# Substitutions in a nanobody against flavodoxin

The target is flavodoxin from Methanobacteriaceae.

Target sequence: MKTAIIYVSSHHGNTKKVLDVMAYSNDIDLLKISEAKKTDFSVYDAIGFASGIYFHKFHKGIEKLASEIDLTGKKVFTVYTCGINYINYARGIQKTIRSQDCEFIGGFSCRGYDTYGFFEKIGGIAKNHPNEKDFRKAREFIKNNLR

Starting nanobody (VHH), numbered sequentially along the chain: QVQLVETGGGLVQPGGSLRLSCTASGFIDGIQNERWVRQAPGKGLEWLSGINLNDGSTTYADSVKGRFTISRDNAKNTLYLQMNSLQPDDTAVYFCAAKVAIIDPFGDEPTVHIYWGQGTQVTVSS

In silico complex, binder last:
């Protein structure tokens, strides 16, 4: 199953670390927003949307692409990392995905080291994330959903 | 890092043929697959063909099946695209790209990168 994951990863690279584990030994291309804007997605059977979470939302550029790309007939999923993982931060983008004629196959999330804003003053949160347990779960998510 | 250099582009008449080459250098041991992609004027990047370096399997977009052939000379680390029966709508910049996996020697997590060549212009016109 040929897969593209469109991503933004900033701060400490938490999301990219998870995506690298997902793409290793799998038929997954990791595309930045700038690359995705130039890409014909017709060859891809599955599309993932990935970002870090700030202000309780996915990156706006990723959400915009989810509304603009023709997802018809494709398998679609979300990936995010966050400092505190207590709600579904992908709720908005998943609503956008589900409004299209595609198959939403799930979302993956985990904590990531976060020094944004106030957290910088206290040395950050989730410093030991992503960790090997998170990476194992990321590999399992891909194995179970992208067969 | 990996460097990719395309050659073999140029001007050809409709019905003609060209062979593009893409030579890889640098950290080539980590290359997992290579592909050809083109960008026609005013259009997005169109994936054309790919080769898996582990098992040698090849894949083609429907738009080029039967006309284009991907191949690789592993001794020269050179990827080829043989293009036959070229028509004016095959006019584009042609890029090769490589997916590379690197394992951090101080950690267990891989990193995955896509490296691109500079592109070579193919123009099909009378």
């Amino acid at each position: 199953m040929k897969t593209a994951i469109i991503y933004v990863s900033s701060h400490h690279g938490n999301t990219k670390k998870v995506l690298d584990v997902m793409a290793y030994s799998n038929d997954i291309d990791l595309l930045k927003i700038s690359e995705a804007k130039k890409t014909d997605f017709s060859v891809y059977d599955a599309i993932g949307f990935a970002s870090g979470i700030y202000f309780h939302k996915f990156h706006k550029g990723i959400e915009k692409l989810a509304s603009e790309i023709d997802l018809t007939g494709k398998k679609v999923f979300t990936v995010y990392t966050c400092g505190i993982n207590y709600i579904n931060y992908a709720r908005g983008i998943q609503k956008t995905i589900r409004s299209q004629d595609c198959e939403f196959i799930g979302g993956f999330s985990c904590r990531g080291y976060d020094t944004y804003g106030f957290f910088e003053k206290i040395g950050g949160i989730a410093k030991n994330h992503p960790n090997e347990k998170d990476f194992r779960k990321a590999r399992e998510f891909i194995k179970n959903n992208l067969r | 890092q990996v460097q990719l250099v395309e050659t073999g582009g140029g001007l050809v008449q409709p019905g003609g043929s060209l062979r593009l080459s893409c030579t890889a250098s640098g950290f080539i041991d980590g290359i997992q697959n290579e592909r050809w992609v083109r960008q026609a004027p005013g259009k997005g990047l169109e994936w054309l063909s790919g080769i898996n370096l582990n098992d040698g399997s090849t894949t083609y977009a429907d738009s080029v099946k039967g006309r284009f052939t991907i191949s690789r000379d592993n001794a020269k680390n050179t990827l080829y695209l043989q293009m036959n029966s070229l028509q004016p709508d095959d006019t584009a910049v042609y890029f090769c790209a490589a997916k590379v996996a690197i394992i951090d020697p101080f950690g267990d997590e891989p990193t995955v990168h896509i490296y691109w060549g500079q592109g070579t212009q193919v123009t099909v016109s009378s």

All structures and binding changes described here are computed predictions, not measurements.

## Trial 1: p.Ala101Val/p.Pro110Leu

Both substitutions enlarge side chains in the binder's CDR3 loop, where Ala101 rests against target Tyr24, and Pro110 against target Val21 and Tyr24. With p.Ala101Val/p.Pro110Leu, the binder is expected to bind less tightly, so the starting sequence remains the working design.

The variant has no reliable placement on the target. Larger groups may crowd the target helix, though either substitution could be responsible.

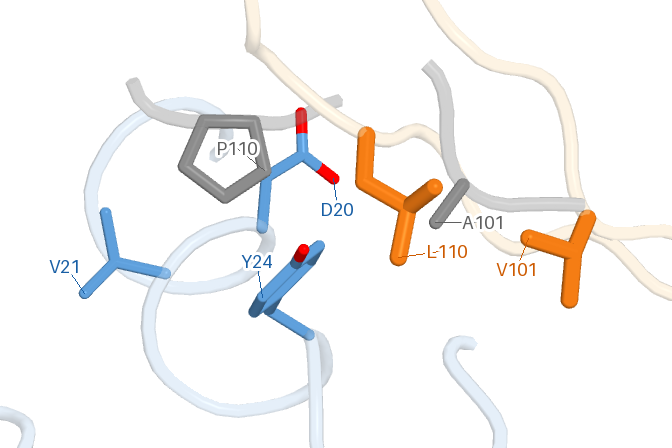
Binder p.Ala101Val/p.Pro110Leu, with old side chains in gray, new ones in orange, and target Asp20, Val21 and Tyr24 in blue. Each close-up shows one of several predicted models, with close polar atoms joined by dashes; the description keeps to bonds found in a majority of the models.

## Trial 2: p.Glu109Phe/p.Pro110Trp

Aromatic residues replace CDR3 Glu109, which lies against target Phe135, and Pro110, which meets target Val21 and Tyr24. The predicted binding call for this pair is a loss, and the working design stays.

The new contacts are uncertain. Tryptophan may be too bulky for the proline's place, but its effect cannot be separated from the phenylalanine's.

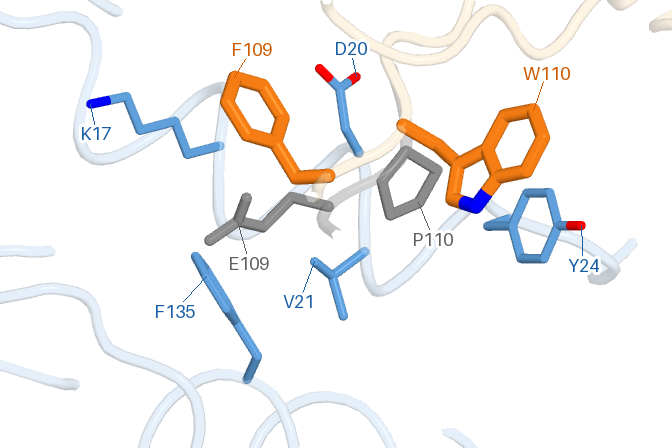
Binder p.Glu109Phe/p.Pro110Trp with target Lys17, Asp20, Val21, Tyr24 and Phe135.

## Trial 3: p.Val112Tyr/p.Ile114Tyr

CDR3 Val112 hydrogen-bonds through its backbone to target Lys16 and Asp20 and nestles against Asp20, Ala23 and Tyr24. Binder Ile114 only grazes target Asp29 and Leu30. The computed verdict on placing tyrosine at both positions is worsened binding, and neither is kept.

No dependable complex emerges. One plausible cause is that tyrosine overfills the space valine occupies, although position 114 may also contribute.

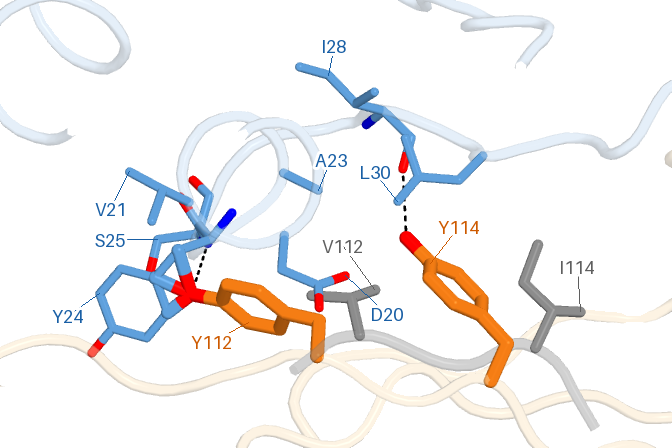
Binder p.Val112Tyr/p.Ile114Tyr with target residues including Asp20, Ala23, Tyr24 and Leu30.

## Trial 4: p.Ile114Leu

CDR3 Ile114, in slight contact with target Asp29 and Leu30, becomes its isomer leucine. This variant is predicted to be a better binder than the working design, and takes its place.

Leu114 brushes target Leu31, further along the same strand. So light a contact does not explain the gain, though moving the side chain's branch away from the backbone may let the loop settle more comfortably.

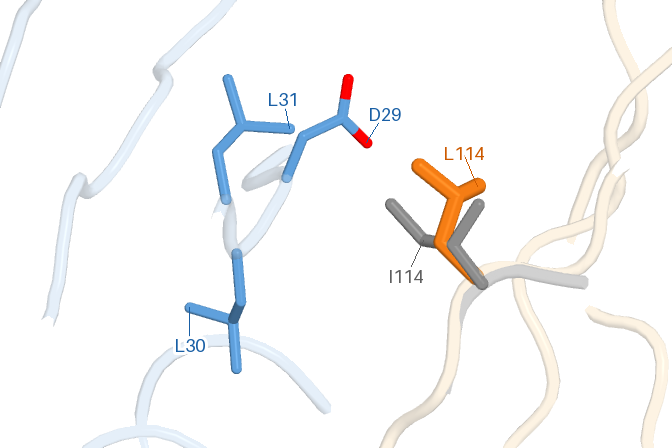
Binder p.Ile114Leu beside target Asp29, Leu30 and Leu31.

## Trial 5: p.Arg35Tyr

Arg35, in the binder's CDR1, forms a salt bridge with Asp29 on a target strand. Given p.Arg35Tyr, the model expects greatly diminished binding, so arginine stays.

Tyr35 cannot be placed with confidence. Tyrosine can donate a hydrogen bond but has no positive charge, which probably leaves the target's carboxylate without a suitable partner.

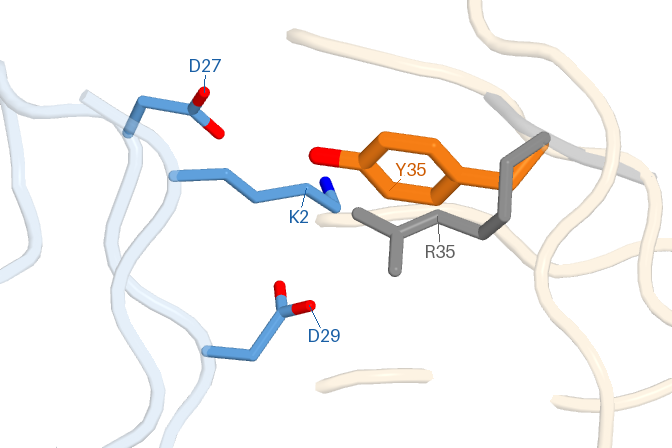
Binder p.Arg35Tyr laid onto the earlier design's pose, with target Lys2, Asp27 and Asp29.

## Trial 6: p.Lys99Leu

CDR3 Lys99 hydrogen-bonds to the backbone of target Ala23, Asn26 and Ile28, where a helix gives way to a loop and then a strand. In the prediction, p.Lys99Leu leaves the nanobody a far weaker binder, and it is dropped.

The model finds no convincing bound arrangement. Lysine's ammonium group suits the carbonyl oxygens exposed at a helix end, and leucine's hydrocarbon presumably leaves them unsatisfied.

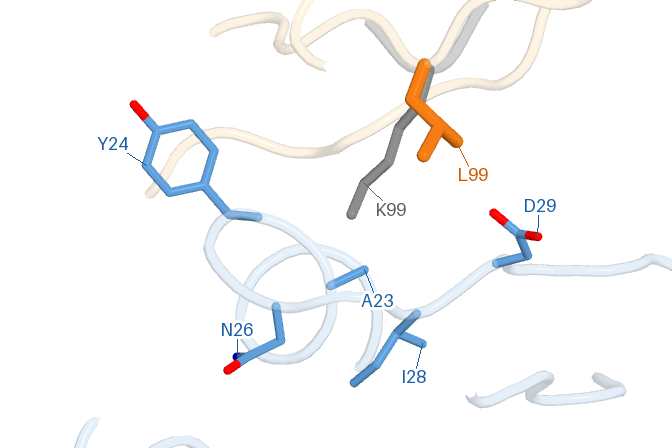
Binder p.Lys99Leu laid onto the earlier pose, with target Ala23, Tyr24, Asn26, Ile28 and Asp29.

## Trial 7: p.Arg35Ser

Small, polar serine replaces CDR1 Arg35, the partner of target Asp29. With p.Arg35Ser, the binder is expected to bind much less tightly, and the working design is unchanged.

The complex is too uncertain to inspect. Since a large and a small neutral residue both fare badly, the position seems to need arginine's combination of charge and reach.

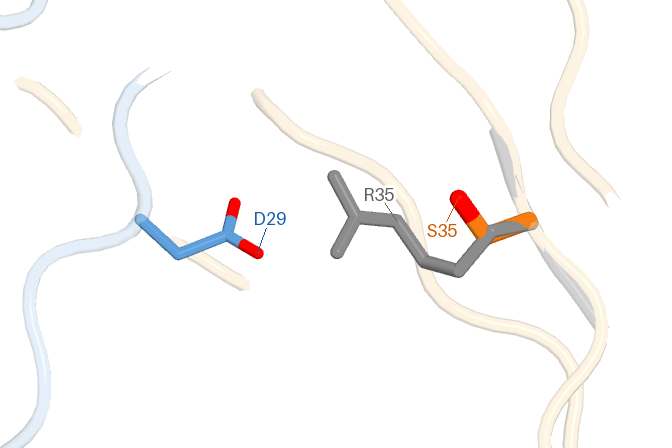
Binder p.Arg35Ser laid onto the earlier pose, opposite target Asp29.

## Trial 8: p.Asp108Gly/p.His113Asp

Neither Asp108 nor His113, both in CDR3, makes a consistent contact with the target. The modelled binding call for p.Asp108Gly/p.His113Asp is a gain, and both join Leu114 in the working design.

Asp113 forms a salt bridge with target Lys16, Gly108 still has no regular partner, and binder Thr111 loses its packing against target Asp20. The new charge pair is a tempting explanation, but glycine could also help by freeing the loop's backbone. This trial cannot divide the credit.

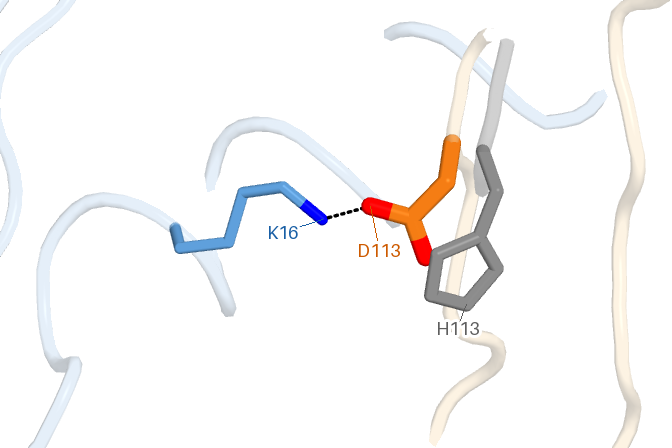
Binder p.His113Asp beside target Lys16.

## Trial 9: p.Gln32Tyr

In the working design, CDR1 Gln32 hydrogen-bonds to the backbone of target Tyr24. The predicted verdict on p.Gln32Tyr is sharply worsened binding, so glutamine is retained.

No trustworthy contacts are available for Tyr32. Its rigid ring probably cannot bring a hydrogen-bonding group to the spot that glutamine's flexible amide reaches.

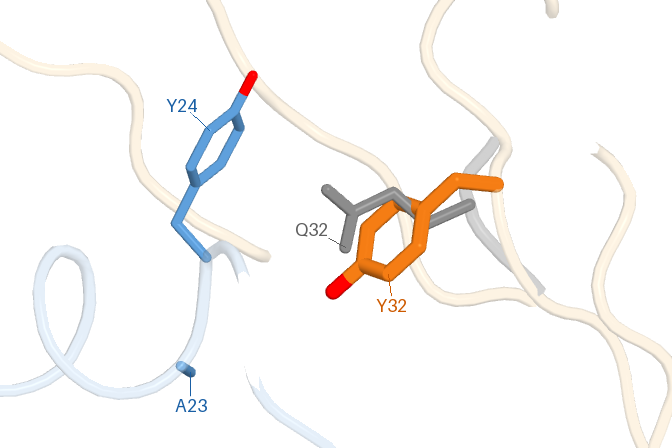
Binder p.Gln32Tyr laid onto the earlier pose, with target Ala23 and Tyr24.

## Trial 10: p.Lys99Glu

This substitution reverses the charge of CDR3 Lys99, which bonds to the backbone of target Ala23, Asn26 and Ile28. The variant is modelled as a far worse binder than the working design and is set aside.

It has no well-defined position on the target. Glutamate's carboxylate cannot donate hydrogen bonds and would likely repel the carbonyl oxygens.

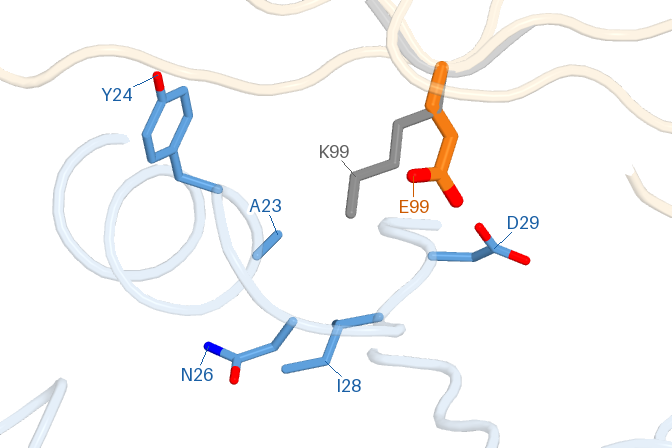
Binder p.Lys99Glu laid onto the earlier pose, with target Ala23, Tyr24, Asn26, Ile28 and Asp29.

## Trial 11: p.Thr111Arg

CDR3 Thr111 makes only glancing contact with target Asp20. Given p.Thr111Arg, the model expects essentially unaltered binding, and the working design keeps threonine.

Arg111 also just skims Asp20, with no salt bridge. Nearby opposite charges need not pair, and this side chain may remain mostly in solvent.

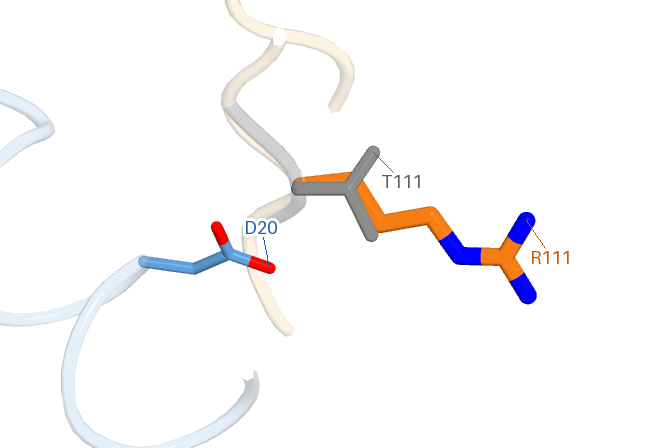
Binder p.Thr111Arg near target Asp20.

## Trial 12: p.Lys99Gln

Glutamine, a neutral hydrogen-bond donor, replaces CDR3 Lys99 opposite the backbone of target Ala23, Asn26 and Ile28. The substitution leaves the nanobody a much weaker predicted binder, so lysine stays.

Gln99 bonds to the backbone of target Ile28 and Leu30, giving up Ala23 and Asn26. Binder Gln32 gains packing against target Tyr24, and binder Val112 against target Leu30, without making up the loss. Together with leucine and glutamate, this suggests that the helix end calls for a positively charged donor.

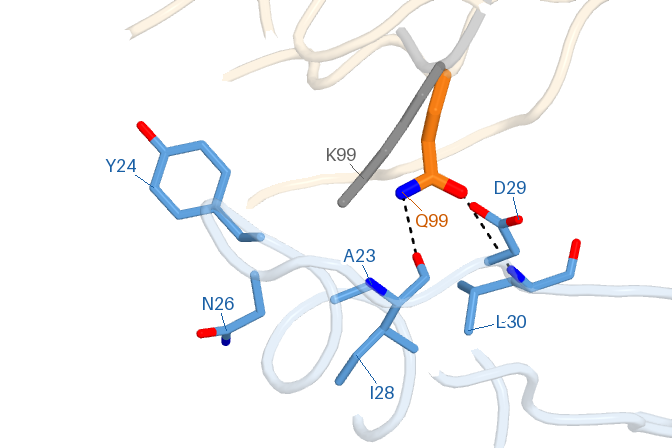
Binder p.Lys99Gln with target Ala23, Tyr24, Asn26, Ile28, Asp29 and Leu30.

## Trial 13: p.Ile103Pro/p.Pro110Asn

CDR3 Ile103 and Pro110 both lean on target Tyr24. With p.Ile103Pro/p.Pro110Asn, the binder is expected to bind far less tightly, and the pair is discarded.

The binding geometry is unresolved. Adding a proline at one site and removing it at another may reshape the loop, while asparagine offers the aromatic ring a more polar neighbour. Neither substitution is tested alone.

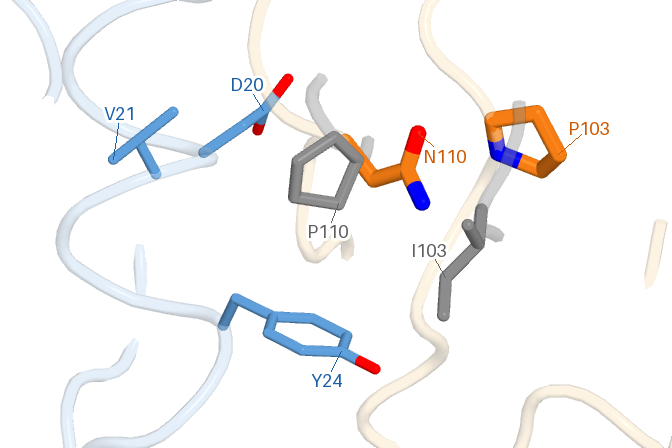
Binder p.Ile103Pro/p.Pro110Asn laid onto the earlier pose, with target Asp20, Val21 and Tyr24.

## Trial 14: p.Gly107Thr

CDR3 Gly107 has no persistent contact with the target. The computed binding call for p.Gly107Thr is a gain, and it enters the working design.

Thr107 has no lasting contact either. Elsewhere, binder Pro110 gains packing against target Asp20, while binder Glu109 loses its contacts with target Val21 and Phe135 and its salt bridge to Arg139. The benefit appears indirect, perhaps because threonine restricts a backbone that glycine leaves flexible.

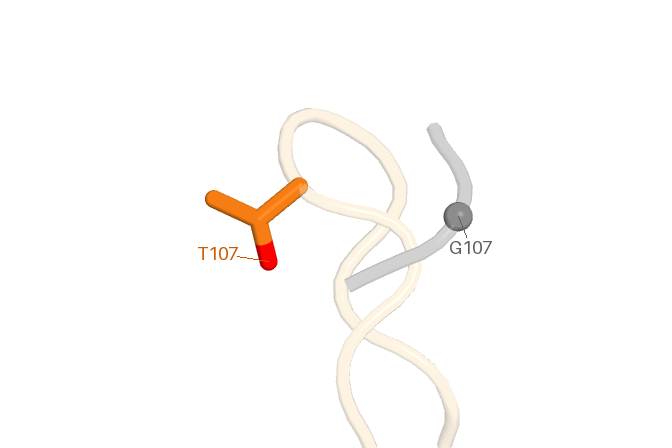
Binder p.Gly107Thr, with the old binder laid onto the new pose and no target residue close enough to draw.

## Trial 15: p.Val112Gly

CDR3 Val112 fits against target Asp20, Ala23 and Tyr24, while its backbone bonds to target Lys16 and Asp20. The modelled verdict on p.Val112Gly is severely worsened binding, so valine remains.

The variant is not reliably positioned. Glycine keeps the backbone groups, so the likely losses are valine's packing and its restraint of the chain.

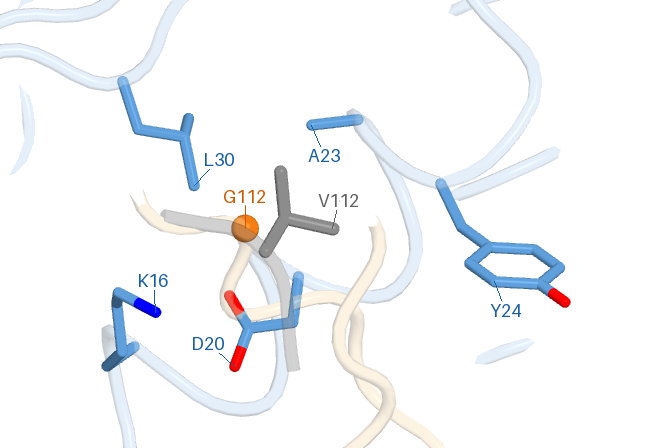
Binder p.Val112Gly laid onto the earlier pose, with target Lys16, Asp20, Ala23, Tyr24 and Leu30.

## Trial 16: p.Gln32Ile

Isoleucine replaces CDR1 Gln32, which bonds to the backbone of target Tyr24. The variant is predicted to be a much worse binder than the working design and is not adopted.

Its contacts cannot be read with confidence. Isoleucine's side chain cannot hydrogen-bond, and with tyrosine also disfavored, a slender polar group seems important here.

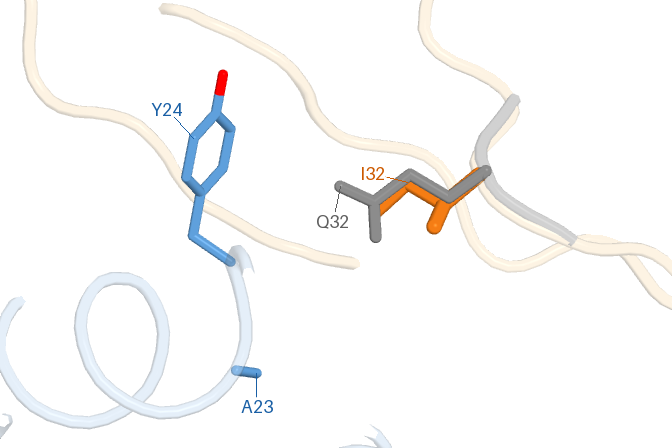
Binder p.Gln32Ile laid onto the earlier pose, with target Ala23 and Tyr24.

## Trial 17: p.Asp113His

CDR3 Asp113, salt-bridged to target Lys16, reverts to histidine. Given p.Asp113His, the model expects about the same binding, and the working design keeps aspartate.

His113 has no stable target partner, while binder Glu109 regains contact with target Phe135. The salt bridge thus looks dispensable. That hints at a role for Gly108 in trial 8, but Thr107 has since been added, so the comparison is imperfect.

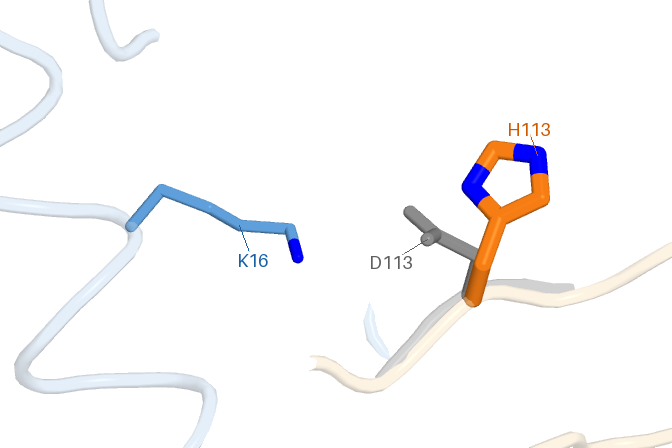
Binder p.Asp113His beside target Lys16.

## Trial 18: p.Thr111Asn/p.Val112Tyr

In CDR3, Thr111 lightly touches target Lys16 and Asp20. Its neighbour Val112 makes backbone hydrogen bonds to both and sits against target Asp20, Ala23 and Tyr24. By prediction, p.Thr111Asn/p.Val112Tyr leaves the nanobody a far weaker binder, and neither substitution is kept.

No credible complex results. Position 111 tolerates arginine and Tyr112 also appears in the unfavorable trial 3, so crowding by tyrosine is the likelier cause, though it is never isolated.

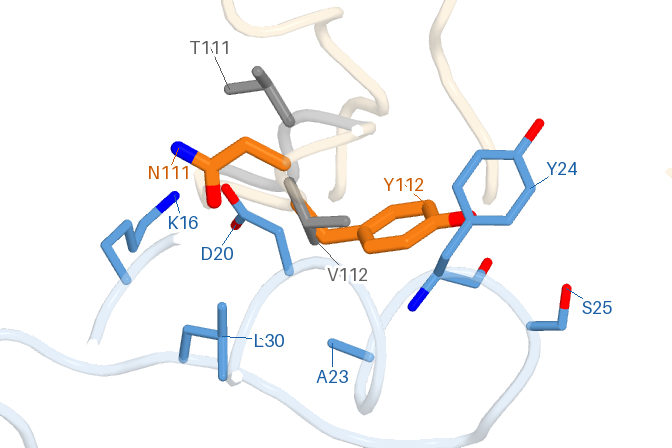
Binder p.Thr111Asn/p.Val112Tyr laid onto the earlier pose, with target residues including Lys16, Asp20, Ala23 and Tyr24.

## The final design

The best design carries p.Gly107Thr/p.Asp108Gly/p.His113Asp/p.Ile114Leu. It is predicted to bind far better than the start, with moderate confidence in the modelled interface.

Final sequence: QVQLVETGGGLVQPGGSLRLSCTASGFIDGIQNERWVRQAPGKGLEWLSGINLNDGSTTYADSVKGRFTISRDNAKNTLYLQMNSLQPDDTAVYFCAAKVAIIDPFTGEPTVDLYWGQGTQVTVSS

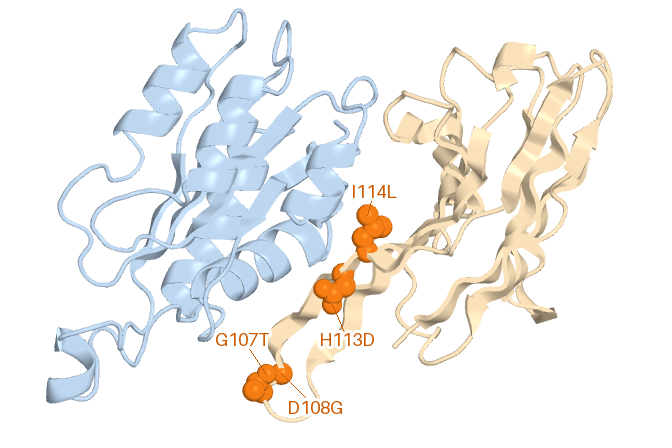
The whole final complex, with the target pale blue, the binder pale orange, and side chains that differ from the start as orange spheres.

## What this target wants from a binder

The predictions favor well-placed polar anchors on the binder: a long, positive Arg35 for target Asp29, a charged Lys99 for the backbone of target Ala23, Asn26 and Ile28, and the amide of Gln32 for the backbone of target Tyr24. They also favor modestly sized nonpolar residues around that tyrosine, supplied by binder Ala101, Ile103, Pro110 and Val112.

The framework adds contacts that no trial tests. Binder Leu45 pairs its backbone with those of target Lys38 and Asp40, binder Trp47 rests on target Lys2 and Val43, and binder Trp116 hydrogen-bonds to target Glu35.

Predicted gains lie at peripheral CDR3 positions, with Thr107, Leu114 and the Gly108/Asp113 pair, although histidine serves about as well at 113. The predictions argue against neutralizing position 35 or 99, reversing the charge at 99, putting an aromatic or aliphatic group at 32, or stripping the side chain from 112. On the less direct evidence of paired substitutions, they also discourage adding bulk or moving prolines around target Tyr24.